User: The target is a copper(I)-binding protein from Hyphomicrobiales: MMPLSRSFRSLLAAGLIAAGGSAFAQGAGPIEVGDLTISHAWTRATPPGAPSAGGYLTISNAGSESDRLVSVSAPFAKESVVHSMSMQDGVMKMRAMSEGLEIQPGESVTLEPGGNHVMFMGLRSALTEGKSVPATLTFARAGKVEISLPTARIGATQPPEASK

The starting nanobody, numbered sequentially along its chain, is: QVQLQESGGGLVQAGGSLRLSCAASGSDFSLRIMGWYRQAPGKQRELLASITPSGKTNYADSVKDRFTISRDNAKNTVYLQINSLKPEDTAVYYCNSRLRRYGGPAESYWGQGTQVTVSS

Co-folded model of the target and the binder:
Amino acid sequence: MMPLSRSFRSLLAAGLIAAGGSAFAQGAGPIEVGDLTISHAWTRATPPGAPSAGGYLTISNAGSESDRLVSVSAPFAKESVVHSMSMQDGVMKMRAMSEGLEIQPGESVTLEPGGNHVMFMGLRSALTEGKSVPATLTFARAGKVEISLPTARIGATQPPEASK
Amino acid sequence: QVQLQESGGGLVQAGGSLRLSCAASGSDFSLRIMGWYRQAPGKQRELLASITPSGKTNYADSVKDRFTISRDNAKNTVYLQINSLKPEDTAVYYCNSRLRRYGGPAESYWGQGTQVTVSS
């Protein structure tokens, strides 16, 4: 039936198992800035009065030159920094990355719970599940880009399902 | 740890085509930049093509018109279609995966390679 090709809704039952259209919990993206791609951007909800929240995303550098995430800003937080996680004397330590986060040519770098991440500090209001919030990333080479962070449930370890 | 396995190489006449495949293990394939490289005997390994998690592609000028990289995230597989092959395309072809997570060093992983031999 020729009209069935225009009604791709009827293909959902088989195609969804193959992950054809919508991916599972992917976060926001992709957004391109220079040679970089920002993908899987997300945050998670906070209880009322929480002082901070994490920010997560993947940065891919398809170019031939390195770049560096030098700063993050967000209107909902007083200050935003990139943190690294490291082992020091058998203890996991969280430290601000004062020199920024380098993304080498051909590299993807993922900021995620339990790893390197953005910390939004001095929250002006709680982050609410299902509401996206904006942030601005500044890269040494690619410049500034504004991204949207879908907000997953409190305690989530992966992005919320893609919102439309 | 990621394991990469290339396939699809072989002997082909000049002007012919092959489709190379690289199967990747692991649950984080969708986060990875994937790349194809080749190395002829006595030469340095050269980058041919790369593809980002979102599907953005890059190509070396020498192969831009003849090679096409693609990926299938559902199958954890990256492909290289290599057309209009010339004897100078004879090499071992490698796929590569690169990701940095958990504050650790960058993970860069190579397959064993697949031989492509182009005869005149």

All structures and substitution effects here are computed predictions, not measurements.

Quick question: does Y102R make the binder bind the target better?

Model: Yes, predicted binding goes up. In CDR3, Tyr102 only rests against the target's Glu112. Arginine keeps that contact and adds a salt bridge and a backbone hydrogen bond to it, so pairing opposite charges probably helps. Y102R enters the running best.

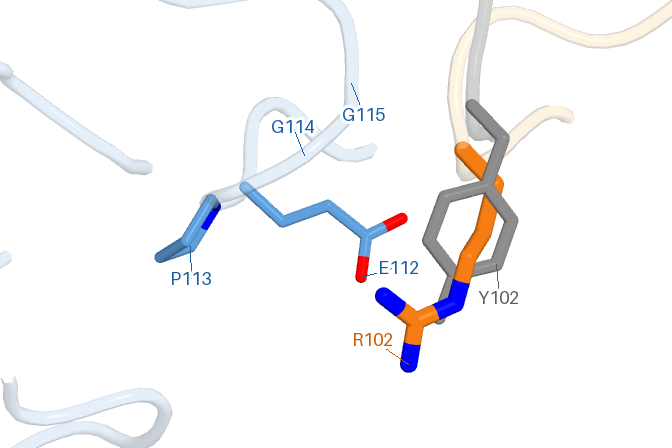
Y102R beside the target's Glu112 and Gly114, with the old side chain gray, the new one orange and target residues blue. Dashes in these pictures mark polar contacts in a single prediction; some don't hold up in repeat predictions, and the text doesn't count them.

User: Can you tell me how binding shifts, if at all, with R98Q?

Model: It shifts downward in the prediction. Arg98 in CDR3 lies against the target's Gln104 and Glu107 and pairs backbone to backbone with Ser108. Glutamine leaves no reliable pose. Arginine's reach and positive charge may suit the acidic Glu107 nearby, and it stays.

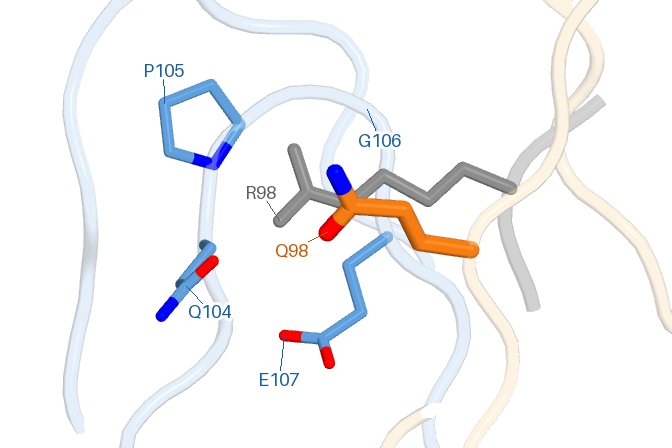
R98Q near the target's Gln104, Pro105, Gly106 and Glu107.

User: Does combining S30H with R98Q enhance binding?

Model: No, it reduces predicted binding. Ser30 in CDR1 only grazes the target's His40, while Arg98 again gives up its place beside Glu107, and the pose is uncertain. Histidine fails to rescue R98Q, but its own effect is unknown. Neither substitution is kept.

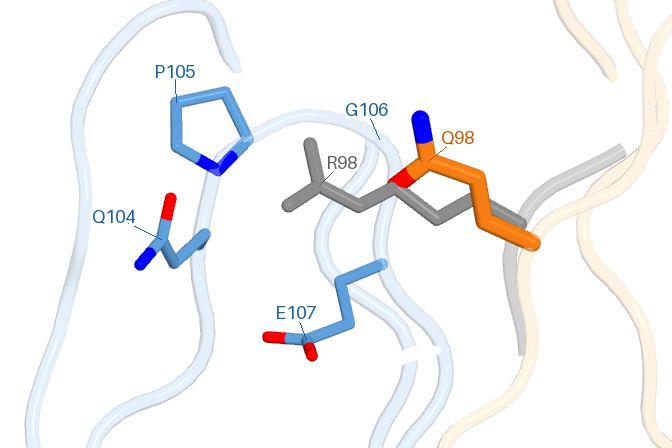
R98Q from this pair, beside the target's Gln104 through Glu107.

User: Does S54L with R100Y impair binding?

Model: Yes, predicted binding is severely impaired. Ser54 in CDR2 touches the target's Pro30. Arg100 in CDR3 does much more: it forms a salt bridge with the target's Glu107, packs against Val109, hydrogen-bonds to the Glu102 backbone, and pairs its own backbone with Ser108 and Thr110.

The variant has no dependable pose. Tyrosine cannot supply the salt bridge, but leucine's bulk could also contribute. Both are dropped.

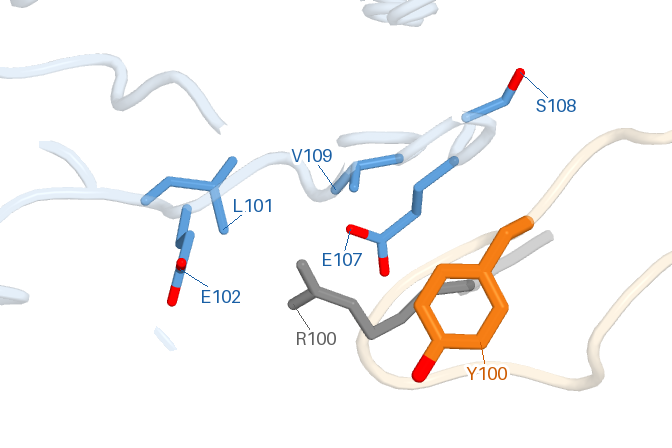
R100Y among the target's Glu102, Glu107, Ser108 and Val109.

User: After I33N and P53F, how well does this binder bind?

Model: Much less well than the running best, by prediction. Ile33 in CDR1 contacts the target's Ala62, Gly106 and Glu107, with a backbone hydrogen bond to Ser108. Pro53 in CDR2 just brushes the target's Ser60. No clear pose emerges. Asparagine may weaken the packing, or phenylalanine may crowd or reshape the loop. The pair cannot separate these explanations and is discarded.

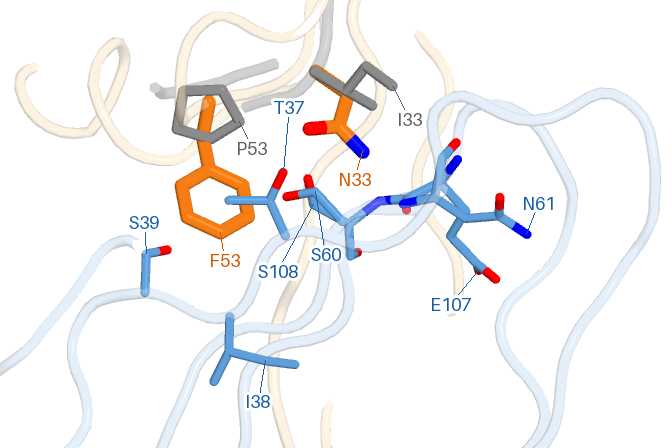
I33N and P53F laid onto the earlier pose, near the target's Thr37, Ser60, Glu107 and Ser108.

User: Do L31T and R100V together make it bind better?

Model: No, it is predicted to bind far worse. Leu31 in CDR1 sits against the target's His40, and its backbone bonds to Ser108. Threonine is smaller and more polar, while valine cannot replace Arg100's salt bridge to Glu107. Either could explain why the pose becomes unreliable, and neither is kept.

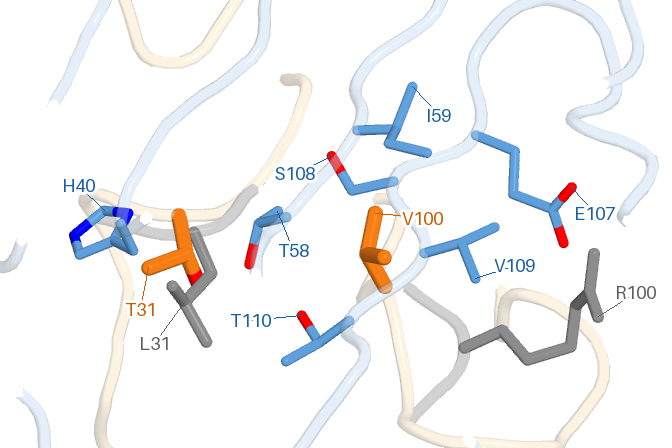
R100V and L31T laid onto the earlier pose, near the target's His40, Thr58, Glu107 and Val109.

User: How does binding shift, if at all, with L31F plus R102Q?

Model: The predicted shift is downward. Phe31 preserves leucine's contacts with the target's His40 and Ser108. Gln102 retains the packing and backbone bond to the target's Glu112 but loses the salt bridge. The binder's Arg98 picks up contacts with Pro105 and Gly106, evidently without compensating. The lost charge is a plausible cause, though phenylalanine may share the blame. The running best stands.

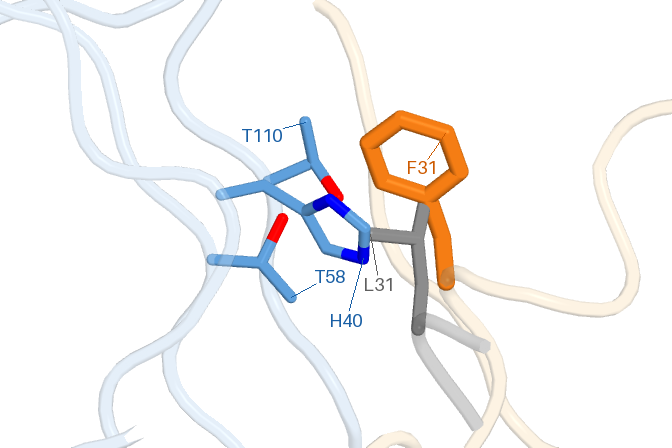
L31F beside the target's His40, Thr58 and Thr110.

User: Does T52Y enhance binding?

Model: No, it sharply reduces predicted binding. Thr52 in CDR2 nestles against Thr37 on a target strand, and with tyrosine the binder finds no convincing placement. The ring is probably too large for this spot, so threonine stays.

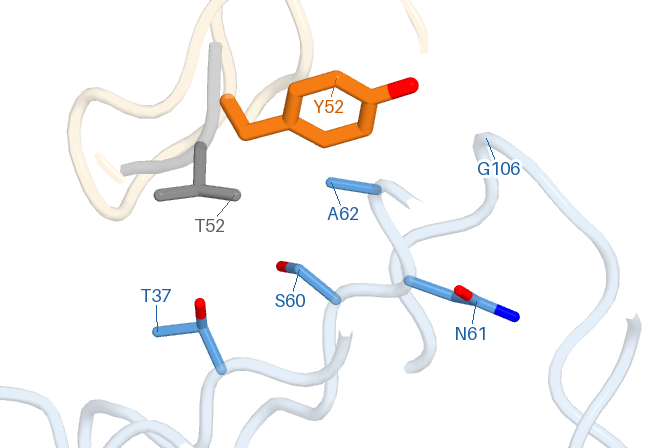
T52Y near the target's Thr37, Ser60, Asn61 and Ala62.

User: Does T52N impair binding?

Model: Yes, predicted binding is impaired, though less than with tyrosine. The pose is again uncertain. Asparagine is close to threonine in size, so bulk cannot be the whole explanation. Threonine's branched shape, with a methyl and a hydroxyl, may fit the target's Thr37 particularly well, and it remains.

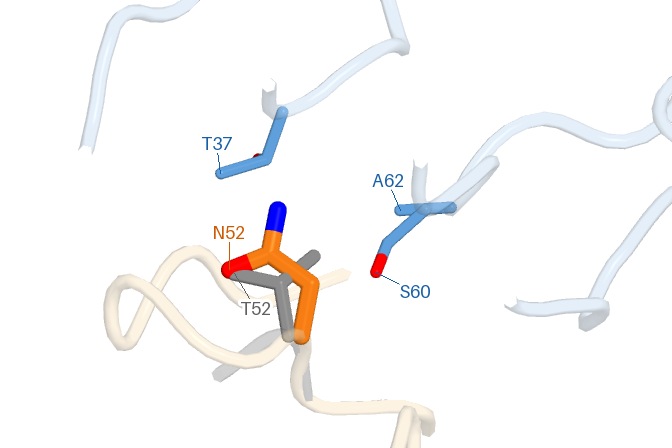
T52N laid onto the earlier pose, near the target's Thr37, Ser60 and Ala62.

User: After I33T, how well does it bind?

Model: Probably about as well as before, according to the prediction. Thr33 loses isoleucine's packing against the target's Ala62 and Glu107, but keeps Gly106 and the backbone bond to Ser108, and adds another hydrogen bond to Ser108. Elsewhere, the binder's Thr52 reaches Ala62, Lys56 meets Asp35, and Arg98 bonds to the Pro105 backbone. Gains and losses seem to cancel, and Ile33 stays.

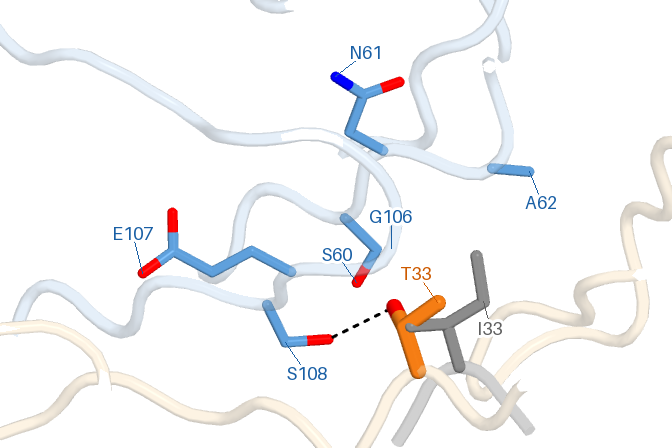
I33T beside the target's Ala62, Gly106, Glu107 and Ser108.

User: Does S54G make it bind better?

Model: Yes, modelled binding goes up. Serine's packing against the target's Pro30 gives way to glancing contacts with Pro30 and Thr37, while the binder's Arg98 gains a hydrogen bond to Gln104. The local contacts do not explain the improvement, although glycine's flexibility might let CDR2 settle more comfortably. S54G joins Y102R in the running best.

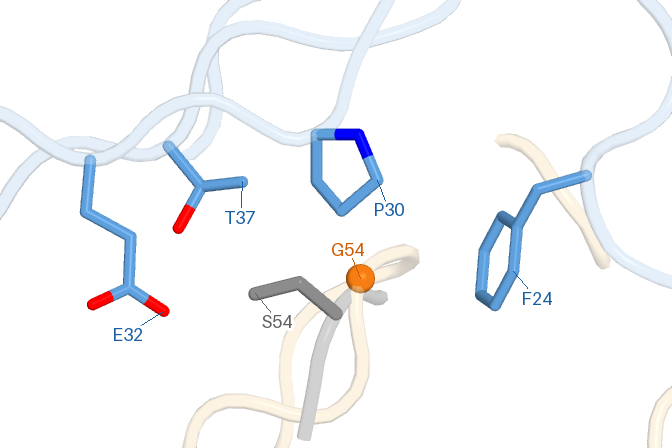
S54G near the target's Pro30, Glu32 and Thr37.

User: How does binding shift, if at all, with N58W and R98H?

Model: It is predicted to shift downward. In CDR2, Asn58 hydrogen-bonds to the backbone of the target's Ala62, whereas tryptophan only leans against that residue. His98 retains the Glu107 contact and Ser108 backbone pairing but loses arginine's bond to Gln104. Each position gives up a hydrogen bond, so either could be responsible. Neither substitution carries forward.

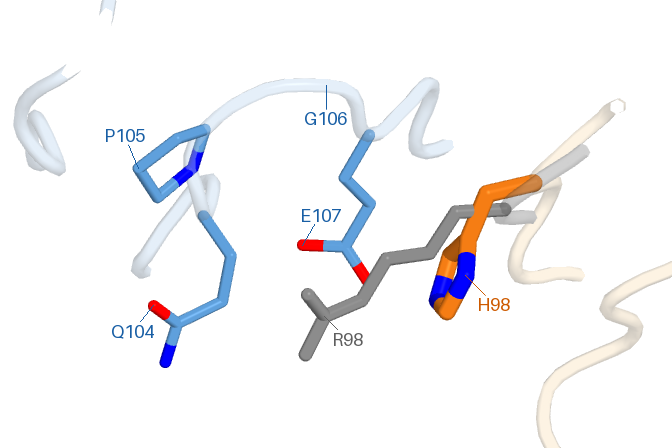
R98H beside the target's Gln104, Pro105, Gly106 and Glu107.

User: Does L31Q enhance binding?

Model: No, it greatly reduces predicted binding, and no trustworthy pose remains. Glutamine is roughly leucine's size but puts a polar amide where a hydrocarbon meets the target's His40. That suggests this contact needs a nonpolar surface. Leucine stays.

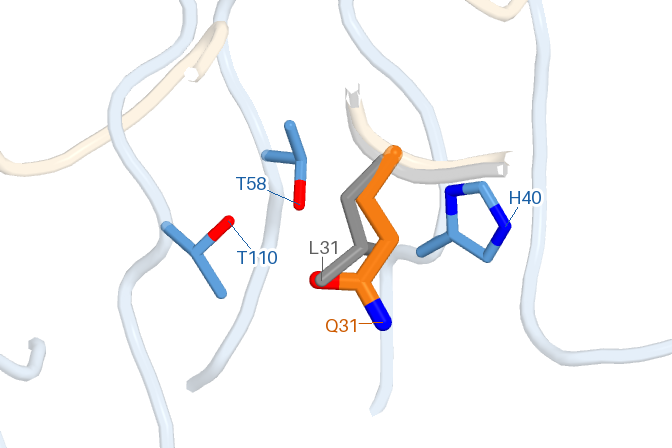
L31Q laid onto the earlier pose, near the target's His40, Thr58 and Thr110.

User: Does L31T alone impair binding?

Model: Yes, predicted binding is heavily impaired, again without a settled pose. Threonine is probably too short and polar to replace leucine against the target's His40. This loss could account for the earlier result with R100V, leaving valine's own effect unknown. The running best is unchanged.

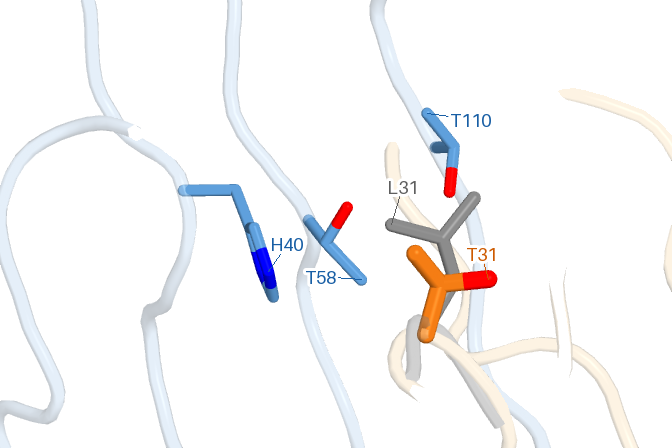
L31T laid onto the earlier pose, near the target's His40, Thr58 and Thr110.

User: After L31I and G103A, how well does it bind?

Model: Far better than before, by prediction. Ile31 keeps leucine's contacts with the target's His40 and Ser108 and also packs against Thr58 and Thr110. In CDR3, Gly103 only skims the target's Met85, Gly115 and Asn116, whereas alanine pairs backbones with Met85 and rests against Ser86.

The binder's Leu99 and Arg101 also gain contact with Thr110, and Arg98 bonds to the Pro105 backbone, while Arg102 loses its backbone bond to Glu112. Fuller nonpolar packing and a steadier CDR3 may both help, but neither substitution appears alone, so the credit cannot be divided. Both are kept.

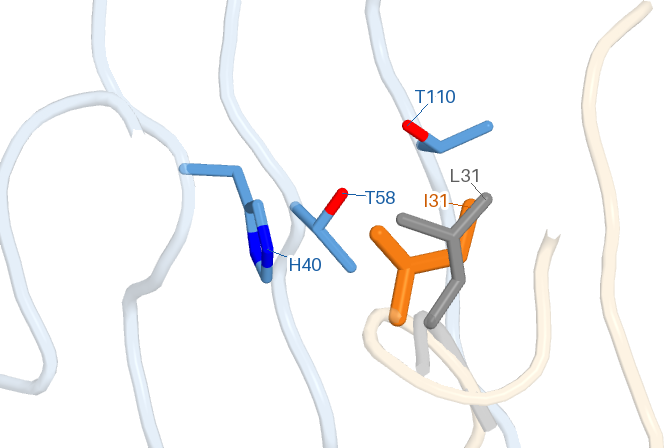
L31I against the target's His40, Thr58 and Thr110.

User: Which design is best overall?

Model: The one carrying L31I, S54G, Y102R and G103A, which has a confidently modelled interface and is predicted to bind far better than the start: QVQLQESGGGLVQAGGSLRLSCAASGSDFSIRIMGWYRQAPGKQRELLASITPGGKTNYADSVKDRFTISRDNAKNTVYLQINSLKPEDTAVYYCNSRLRRRAGPAESYWGQGTQVTVSS

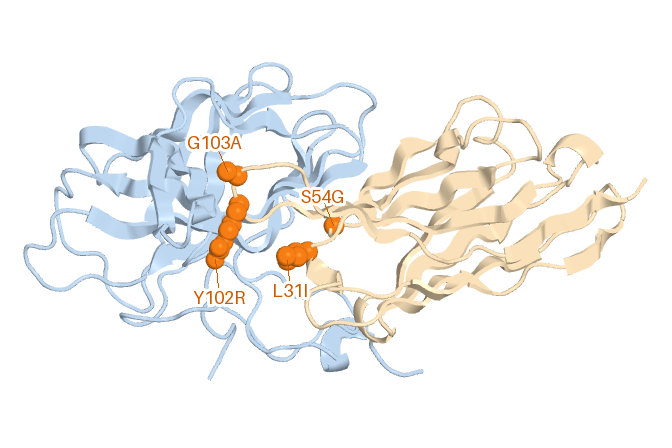
The final complex, with the target pale blue, the binder pale orange and side chains that differ from the start as orange spheres.

User: What does this target want from a binder?

Model: The predictions favor a binder that grips the target strand from Glu107 to Thr110. Binder positions 31, 33, 98 and 100 all make backbone hydrogen bonds to Ser108, and position 100 also pairs with Thr110.

Around that strand, they favor arginines in CDR3. Arg98 bonds to the target's Gln104 and Pro105, Arg100 forms a salt bridge with Glu107, and Arg101 forms one with Glu112. Arginine also beats tyrosine at 102, although in the final model it contacts the target's Met92 and Gly114 instead of Glu112.

Binder position 31 appears to need a sizeable nonpolar side chain against His40, with isoleucine in the best design, while 33 accepts isoleucine or threonine. In CDR2, the predictions favor threonine at 52 against the target's Thr37 and glycine at 54. The best design also keeps Asn58 bonded to Ala62 and has Ala103 paired with Met85.

The substitutions to avoid most clearly are glutamine or threonine at 31, tyrosine or asparagine at 52, and glutamine at 98. Replacing Arg100 or Asn58 also looks risky, though that evidence comes only from paired substitutions.